# Fitting a minibinder to a ZapA helix

The site poses a mixed chemical problem: a strip of nonpolar side chains runs along a helix, with acidic and basic residues close on either side. The target is cell division protein ZapA from Alphaproteobacteria, and the binder is an 89-residue helical minibinder. All structures and changes in binding described here come from computation, not measurement.

Target sequence: MGQVTVRFNNQEHHLACQDGGEERLKMLAEYIDKRAAGLVERMGPVGDLRLLLMTAIIIADEMQEINDGELPSNAEAEAEVKRMDVALGKAVLRIEELARSLEA

Starting binder: SAADARRRSILLMRATRRVFRRRGSPRRYRRYLRARENALRHLRREGRLTPEAEARVDLLLYRFFEGKADGDAEAAPRAYRELRDFFRA

Each variant is built on and compared with the current lead, which is initially the starting binder.

## 1. H42I

Binder H42, in helix 2, rests on target L102 and hydrogen bonds to its backbone. With H42I, predicted affinity falls. The variant has no reliable bound structure, but isoleucine's inability to form that hydrogen bond is a plausible cause.

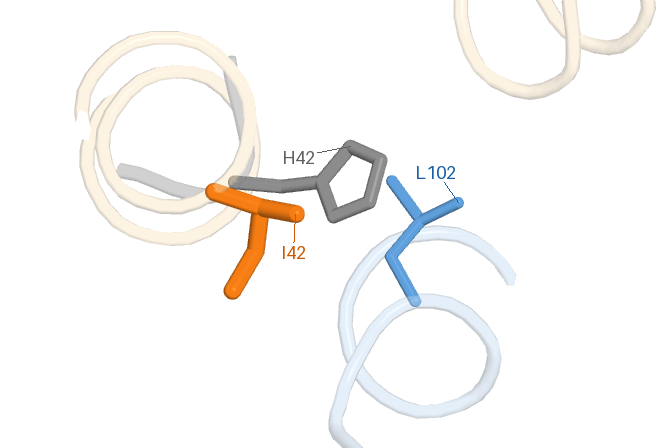
H42I beside target L102, with the old side chain in gray, the new one in orange and the target in blue. Dashes in these pictures mark polar contacts in a single prediction; only those that persist from model to model count as bonds in the text.

## 2. F20L/R31Q

Binder F20, in helix 1, contacts target V92, while R31, in helix 2, forms a salt bridge with target E96. When F20L/R31Q is introduced, modelled binding declines. The binder's placement becomes uncertain. Either the smaller nonpolar side chain or the missing charge could be responsible.

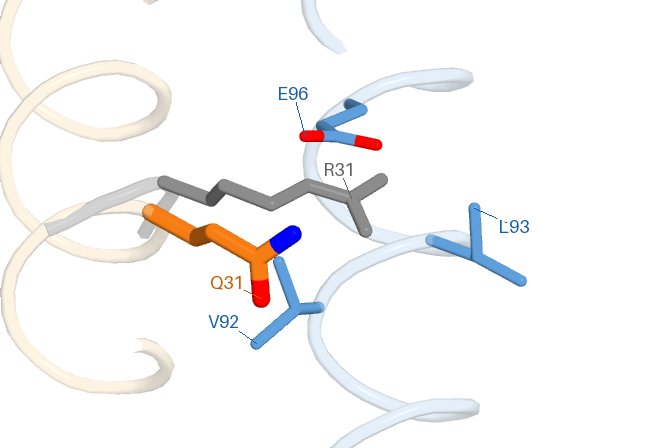
R31Q with target V92, L93 and E96.

## 3. R21K/F65R

Binder R21, in helix 1, has no lasting target contact, whereas F65, in helix 3, sits among target L88, A91, V92 and I95. This variant's predicted engagement likely fades. No dependable complex emerges. Putting a charge into that nonpolar patch is the probable cost, although the mutations are not separated.

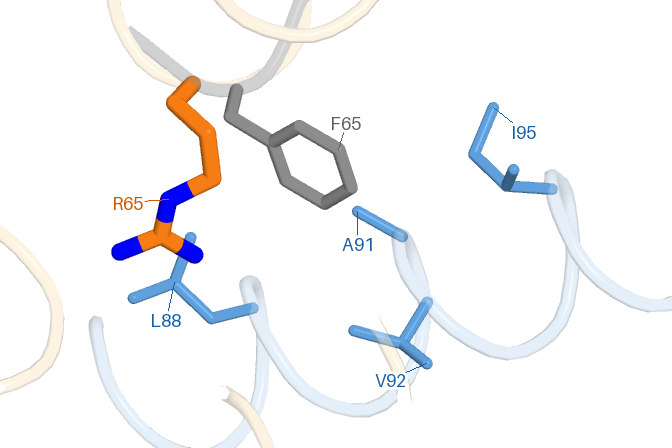
F65R with target L88, A91, V92 and I95.

## 4. F65Y

This mutation adds a hydroxyl to binder F65, the ring covering that same patch. The computed outcome of F65Y is a less stable complex. Its contacts are unresolved, but the result suggests that even a small polar addition fits poorly here.

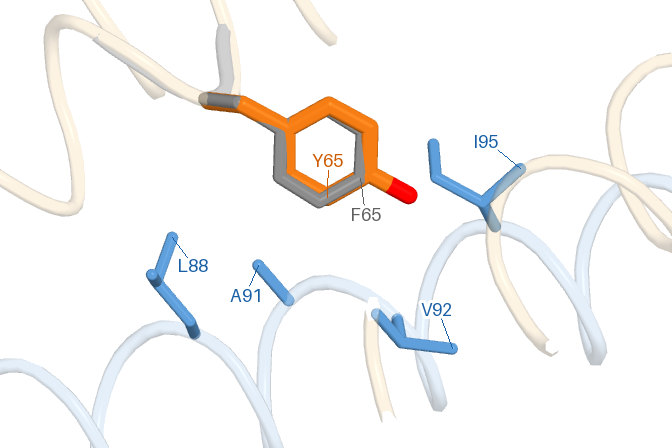
F65Y with target L88, A91, V92 and I95.

## 5. A39L/L83Y

Binder A39, in helix 2, grazes target A99 and L102, and L83, in helix 4, lies against target L98. The prediction for A39L/L83Y is that binding is down. There is no trustworthy structure to inspect. Both side chains grow, so crowding at either is possible.

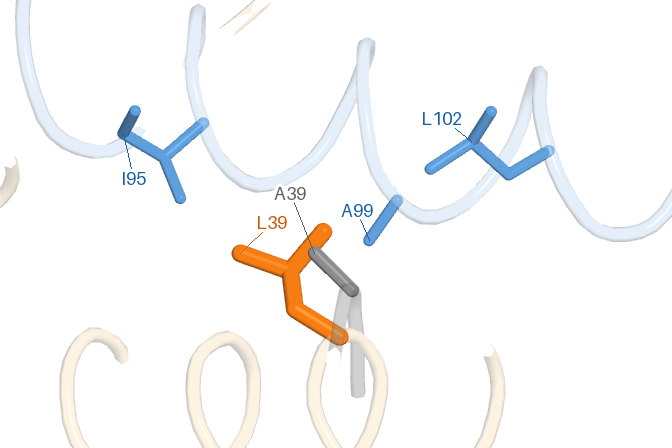
A39L with target I95, A99 and L102.

## 6. R28K

Binder R28, in helix 2, forms a salt bridge with target D85 and lies over G89. With R28K, predicted affinity stays about where it was, and the mutation is not kept. Lysine makes the same contacts, while the binder shifts and its R31 meets target V92. One long, positive side chain apparently substitutes for the other.

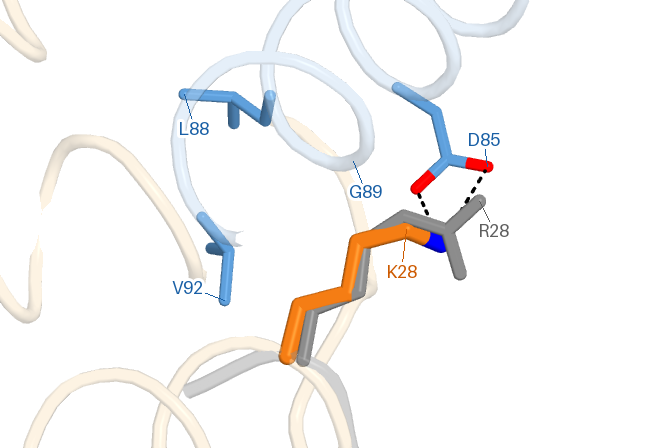
R28K with target D85, L88, G89 and V92.

## 7. Y80Q

Binder Y80, in helix 4, leans on target R94 and I95. When Y80Q enters the current lead, computed binding declines. The bound arrangement is unclear, but glutamine probably cannot replace the broad packing surface of the ring.

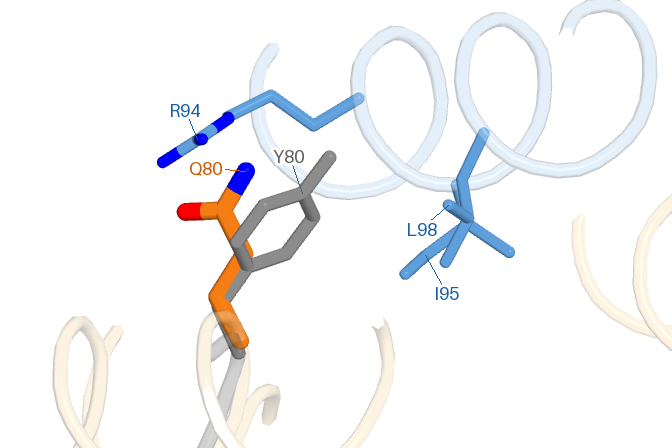
Y80Q with target R94, I95 and L98.

## 8. H42Y/Y80S

Binder H42 meets target L102, and binder Y80 covers target R94 and I95. The H42Y/Y80S variant's engagement likely fades in the prediction. It cannot be placed reliably. Losing the ring at position 80 may be enough, as with Y80Q, so the effect of H42Y remains unknown.

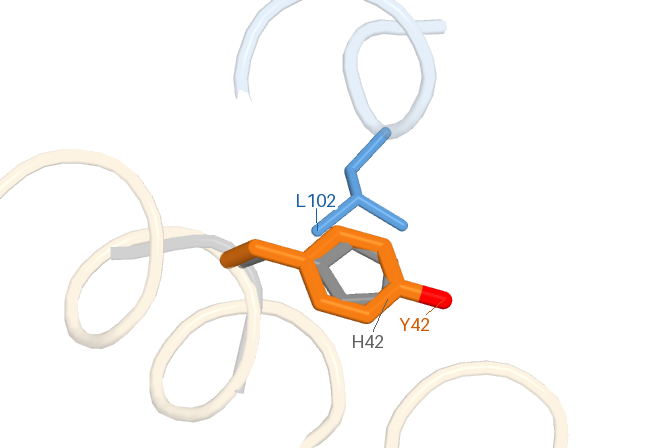
H42Y with target L102.

## 9. L83F

Binder L83, which contacts target L98, becomes aromatic. L83F is predicted to destabilize the complex. No clear binding geometry results. Since phenylalanine is also nonpolar, its size or shape is the likely difficulty, which could apply to L83Y in variant 5 as well.

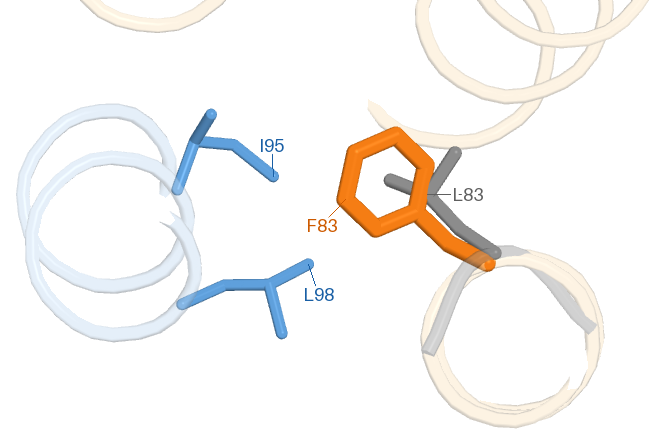
L83F with target I95 and L98.

## 10. R28N

Binder R28, paired with target D85 and touching G89, becomes a short, neutral amide. The call for R28N is that predicted binding is up, and this variant becomes the current lead.

N28 hydrogen bonds to both the side chain and the backbone of target D85. The binder shifts, its S25 also bonds to D85, and its R31 settles against target V92. Because lysine also brings the V92 contact without a benefit, the short-range hydrogen bonding is the likelier explanation.

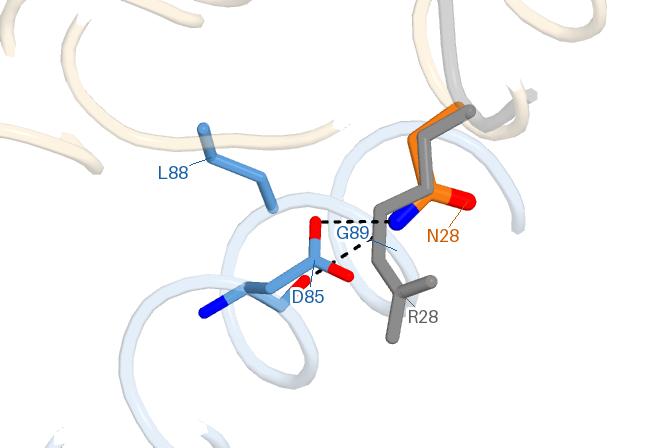
R28N with target D85, L88 and G89.

## 11. R31N/R84I

Binder R31 now touches target V92 as well as pairing with E96, and binder R84, in helix 4, contacts target L98. With R31N/R84I, predicted affinity falls sharply. The complex is poorly defined. As in variant 2, removing the E96 salt bridge is a reasonable suspect, but neither variant isolates it.

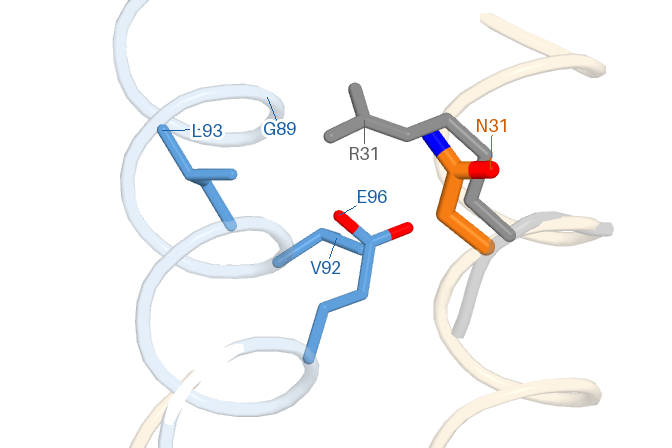
R31N with target G89, V92, L93 and E96.

## 12. V19L/Y80L

Binder V19, in helix 1, touches target L88, while Y80 lies on target R94 and I95. When V19L/Y80L is introduced, modelled binding declines. L19 keeps its contact, but L80 hardly reaches its partners, and binder R84 ends up near the similarly charged target R94. Thinner packing at position 80 fits the earlier replacements there, and repulsion may add to the cost.

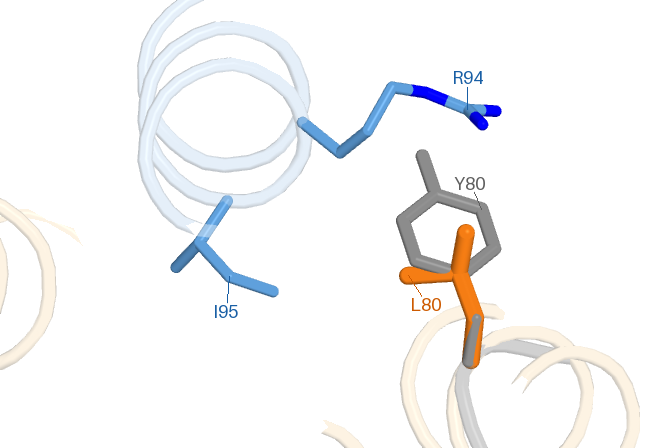
Y80L with target R94 and I95.

## 13. L83Q

Binder L83, against target L98, takes a polar side chain of similar size. The L83Q variant's predicted engagement likely fades by a large margin. No credible bound structure is available. Together with L83F, this suggests that the position needs both the nonpolar character and the shape of leucine.

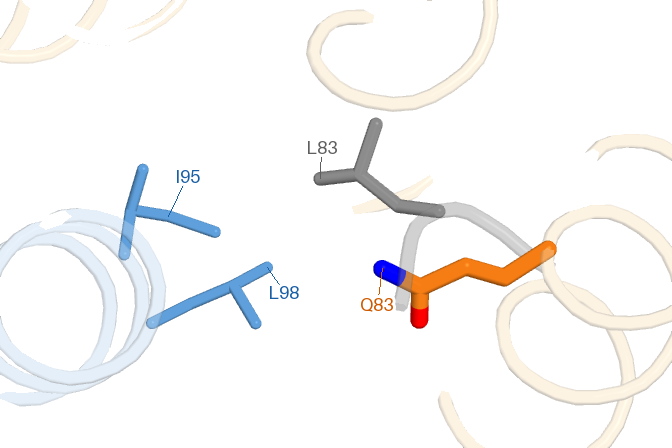
L83Q with target I95 and L98.

## 14. L61Y/R88S

Binder L61, in helix 3, contacts target I95, and R88, in helix 4, only brushes target L98, S101 and L102. The computed outcome of L61Y/R88S is a destabilized complex.

Y61 still meets I95, but S88 has no stable partner. The binder moves, losing the backbone hydrogen bond between its S25 and target D85 and the contact of its F64 with target R94. Binder R7 touches target M54, while binder R7 and R14 approach target R50 and R35, respectively. The bulkier tyrosine may force this move toward like charges, though its role is not isolated.

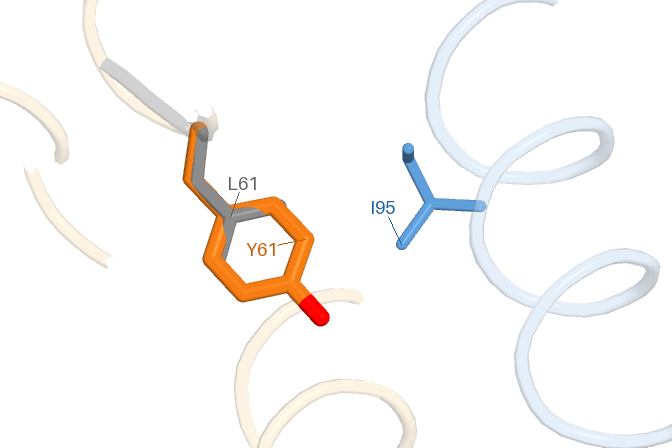
L61Y with target I95.

## 15. P77E

Binder P77, in helix 4, makes no persistent contact with the target. For P77E, the prediction is that binding is up, and the mutation joins R28N in the current lead. E77 forms a salt bridge with target R94. The gain probably comes from giving this basic residue, at the edge of the nonpolar strip, an opposite charge to pair with.

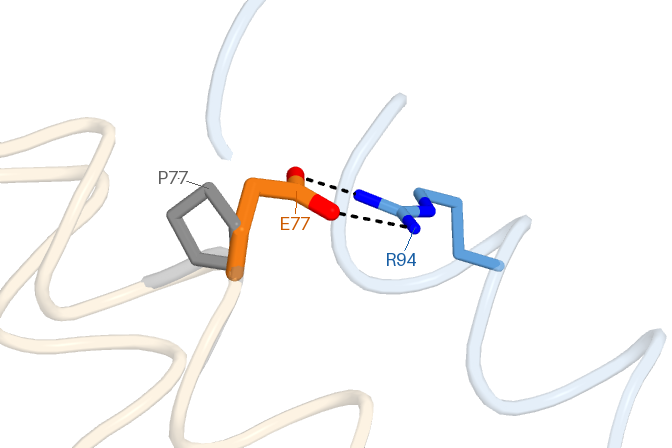
P77E with target R94.

## 16. R23A/N38R

Binder R23, in helix 1, rests on target M84 and shares a backbone-to-backbone hydrogen bond with D85. Binder N38, in helix 2, skims target A99. With R23A/N38R, predicted affinity rises, and both mutations are carried forward.

A23 still contacts M84, and R38 forms a salt bridge with target E103 while lying against the positively charged target R100. Binder S25 and N28 lose backbone hydrogen bonds with target D85. The new ion pair may outweigh those losses and the nearby like charge, but either mutation could contribute.

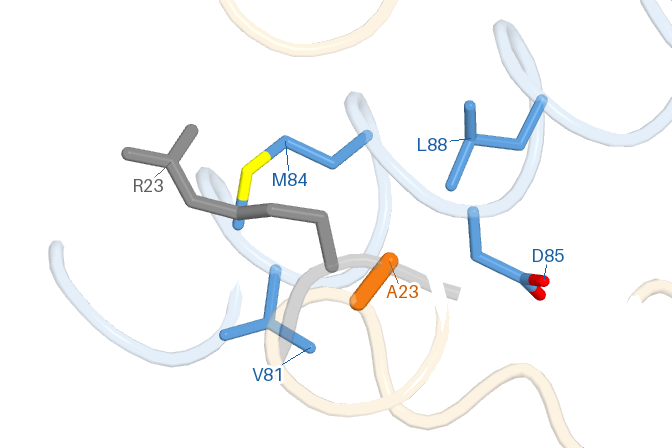
R23A with target V81, M84, D85 and L88.

## 17. R7H/A23I

In binder helix 1, R7 has no regular target partner and A23 touches target M84. When R7H/A23I is introduced, computed binding declines steeply. H7 remains unengaged, while I23 contacts target M84, D85 and L88 and the binder shifts. The added contacts do not explain the loss, though the branched side chain may push the binder out of a better fit.

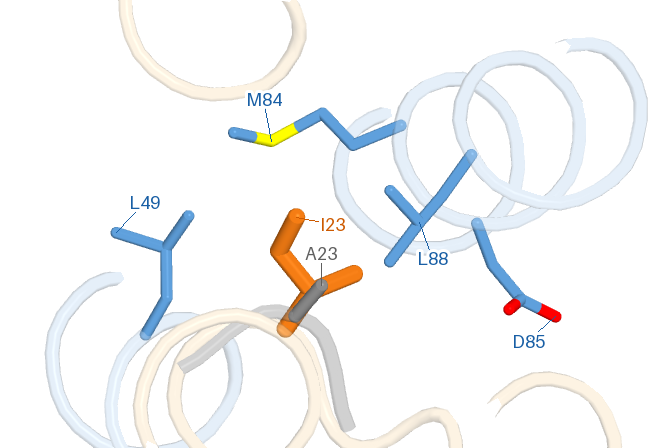
A23I with target L49, M84, D85 and L88.

## 18. A39L/K68A

Binder A39 makes only glancing contact with target A99. Binder K68, in helix 3, touches target A91 and sits near the like charge of target R94. The A39L/K68A variant's predicted engagement likely intensifies, making it the current lead.

L39 packs against target L98 and A99, while A68 just grazes target R83, A87 and A91. Binder N28 regains its bond to the target D85 backbone, and binder R38 meets target A99. Binder A35 and R84 lose contact with target I95 and L98, respectively. Fuller packing and reduced repulsion could both help. A39L is at least tolerated here, which points toward L83Y as the trouble in variant 5.

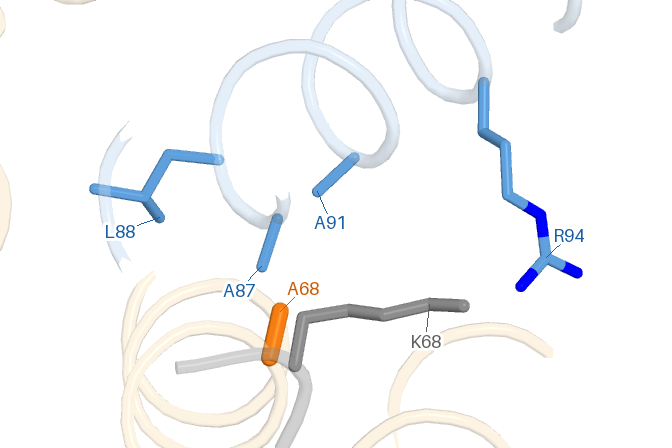
K68A with target A87, L88, A91 and R94.

## The resulting design and what the target favors

The best design overall is variant 18, which carries R23A/R28N/N38R/A39L/K68A/P77E. It is predicted to bind far better than the starting binder, with a well-defined interface.

Final binder: SAADARRRSILLMRATRRVFRRAGSPRNYRRYLRARERLLRHLRREGRLTPEAEARVDLLLYRFFEGAADGDAEAAERAYRELRDFFRA

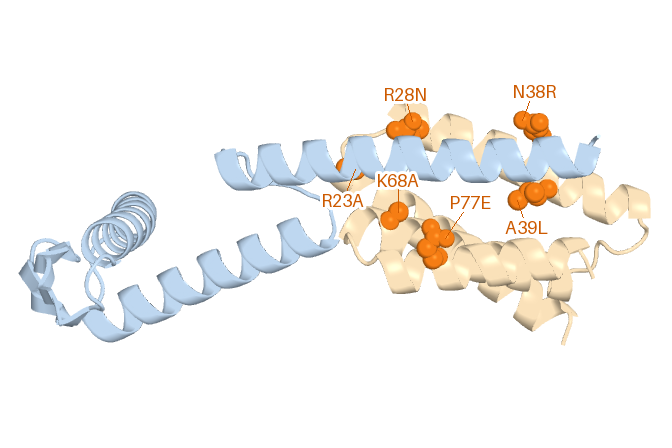
The whole final complex, with the target in pale blue, the binder in pale orange and side chains that differ from the start as orange spheres.

The predictions favor a closely fitted nonpolar face along target L88, A91, V92, I95, L98 and L102. On the binder, single mutations support phenylalanine at 65, the tyrosine ring at 80, leucine at 83 and histidine over isoleucine at 42. Binder V19, F20, L39, L61, F64 and F87 complete that surface, though their individual contributions are not isolated.

Along the edges, the predictions favor matched polar partners: binder N28 for target D85 and binder E77 for target R94. Paired mutations give more tentative support to arginines at binder 31 and 38, facing target E96 and E103, and to alanines at binder 23 and 68. The changes to avoid, by these predictions, are polar groups at binder 65 or 83, an aromatic ring at 83, loss of the ring at 80, and probably isoleucine at 23 or tyrosine at 61.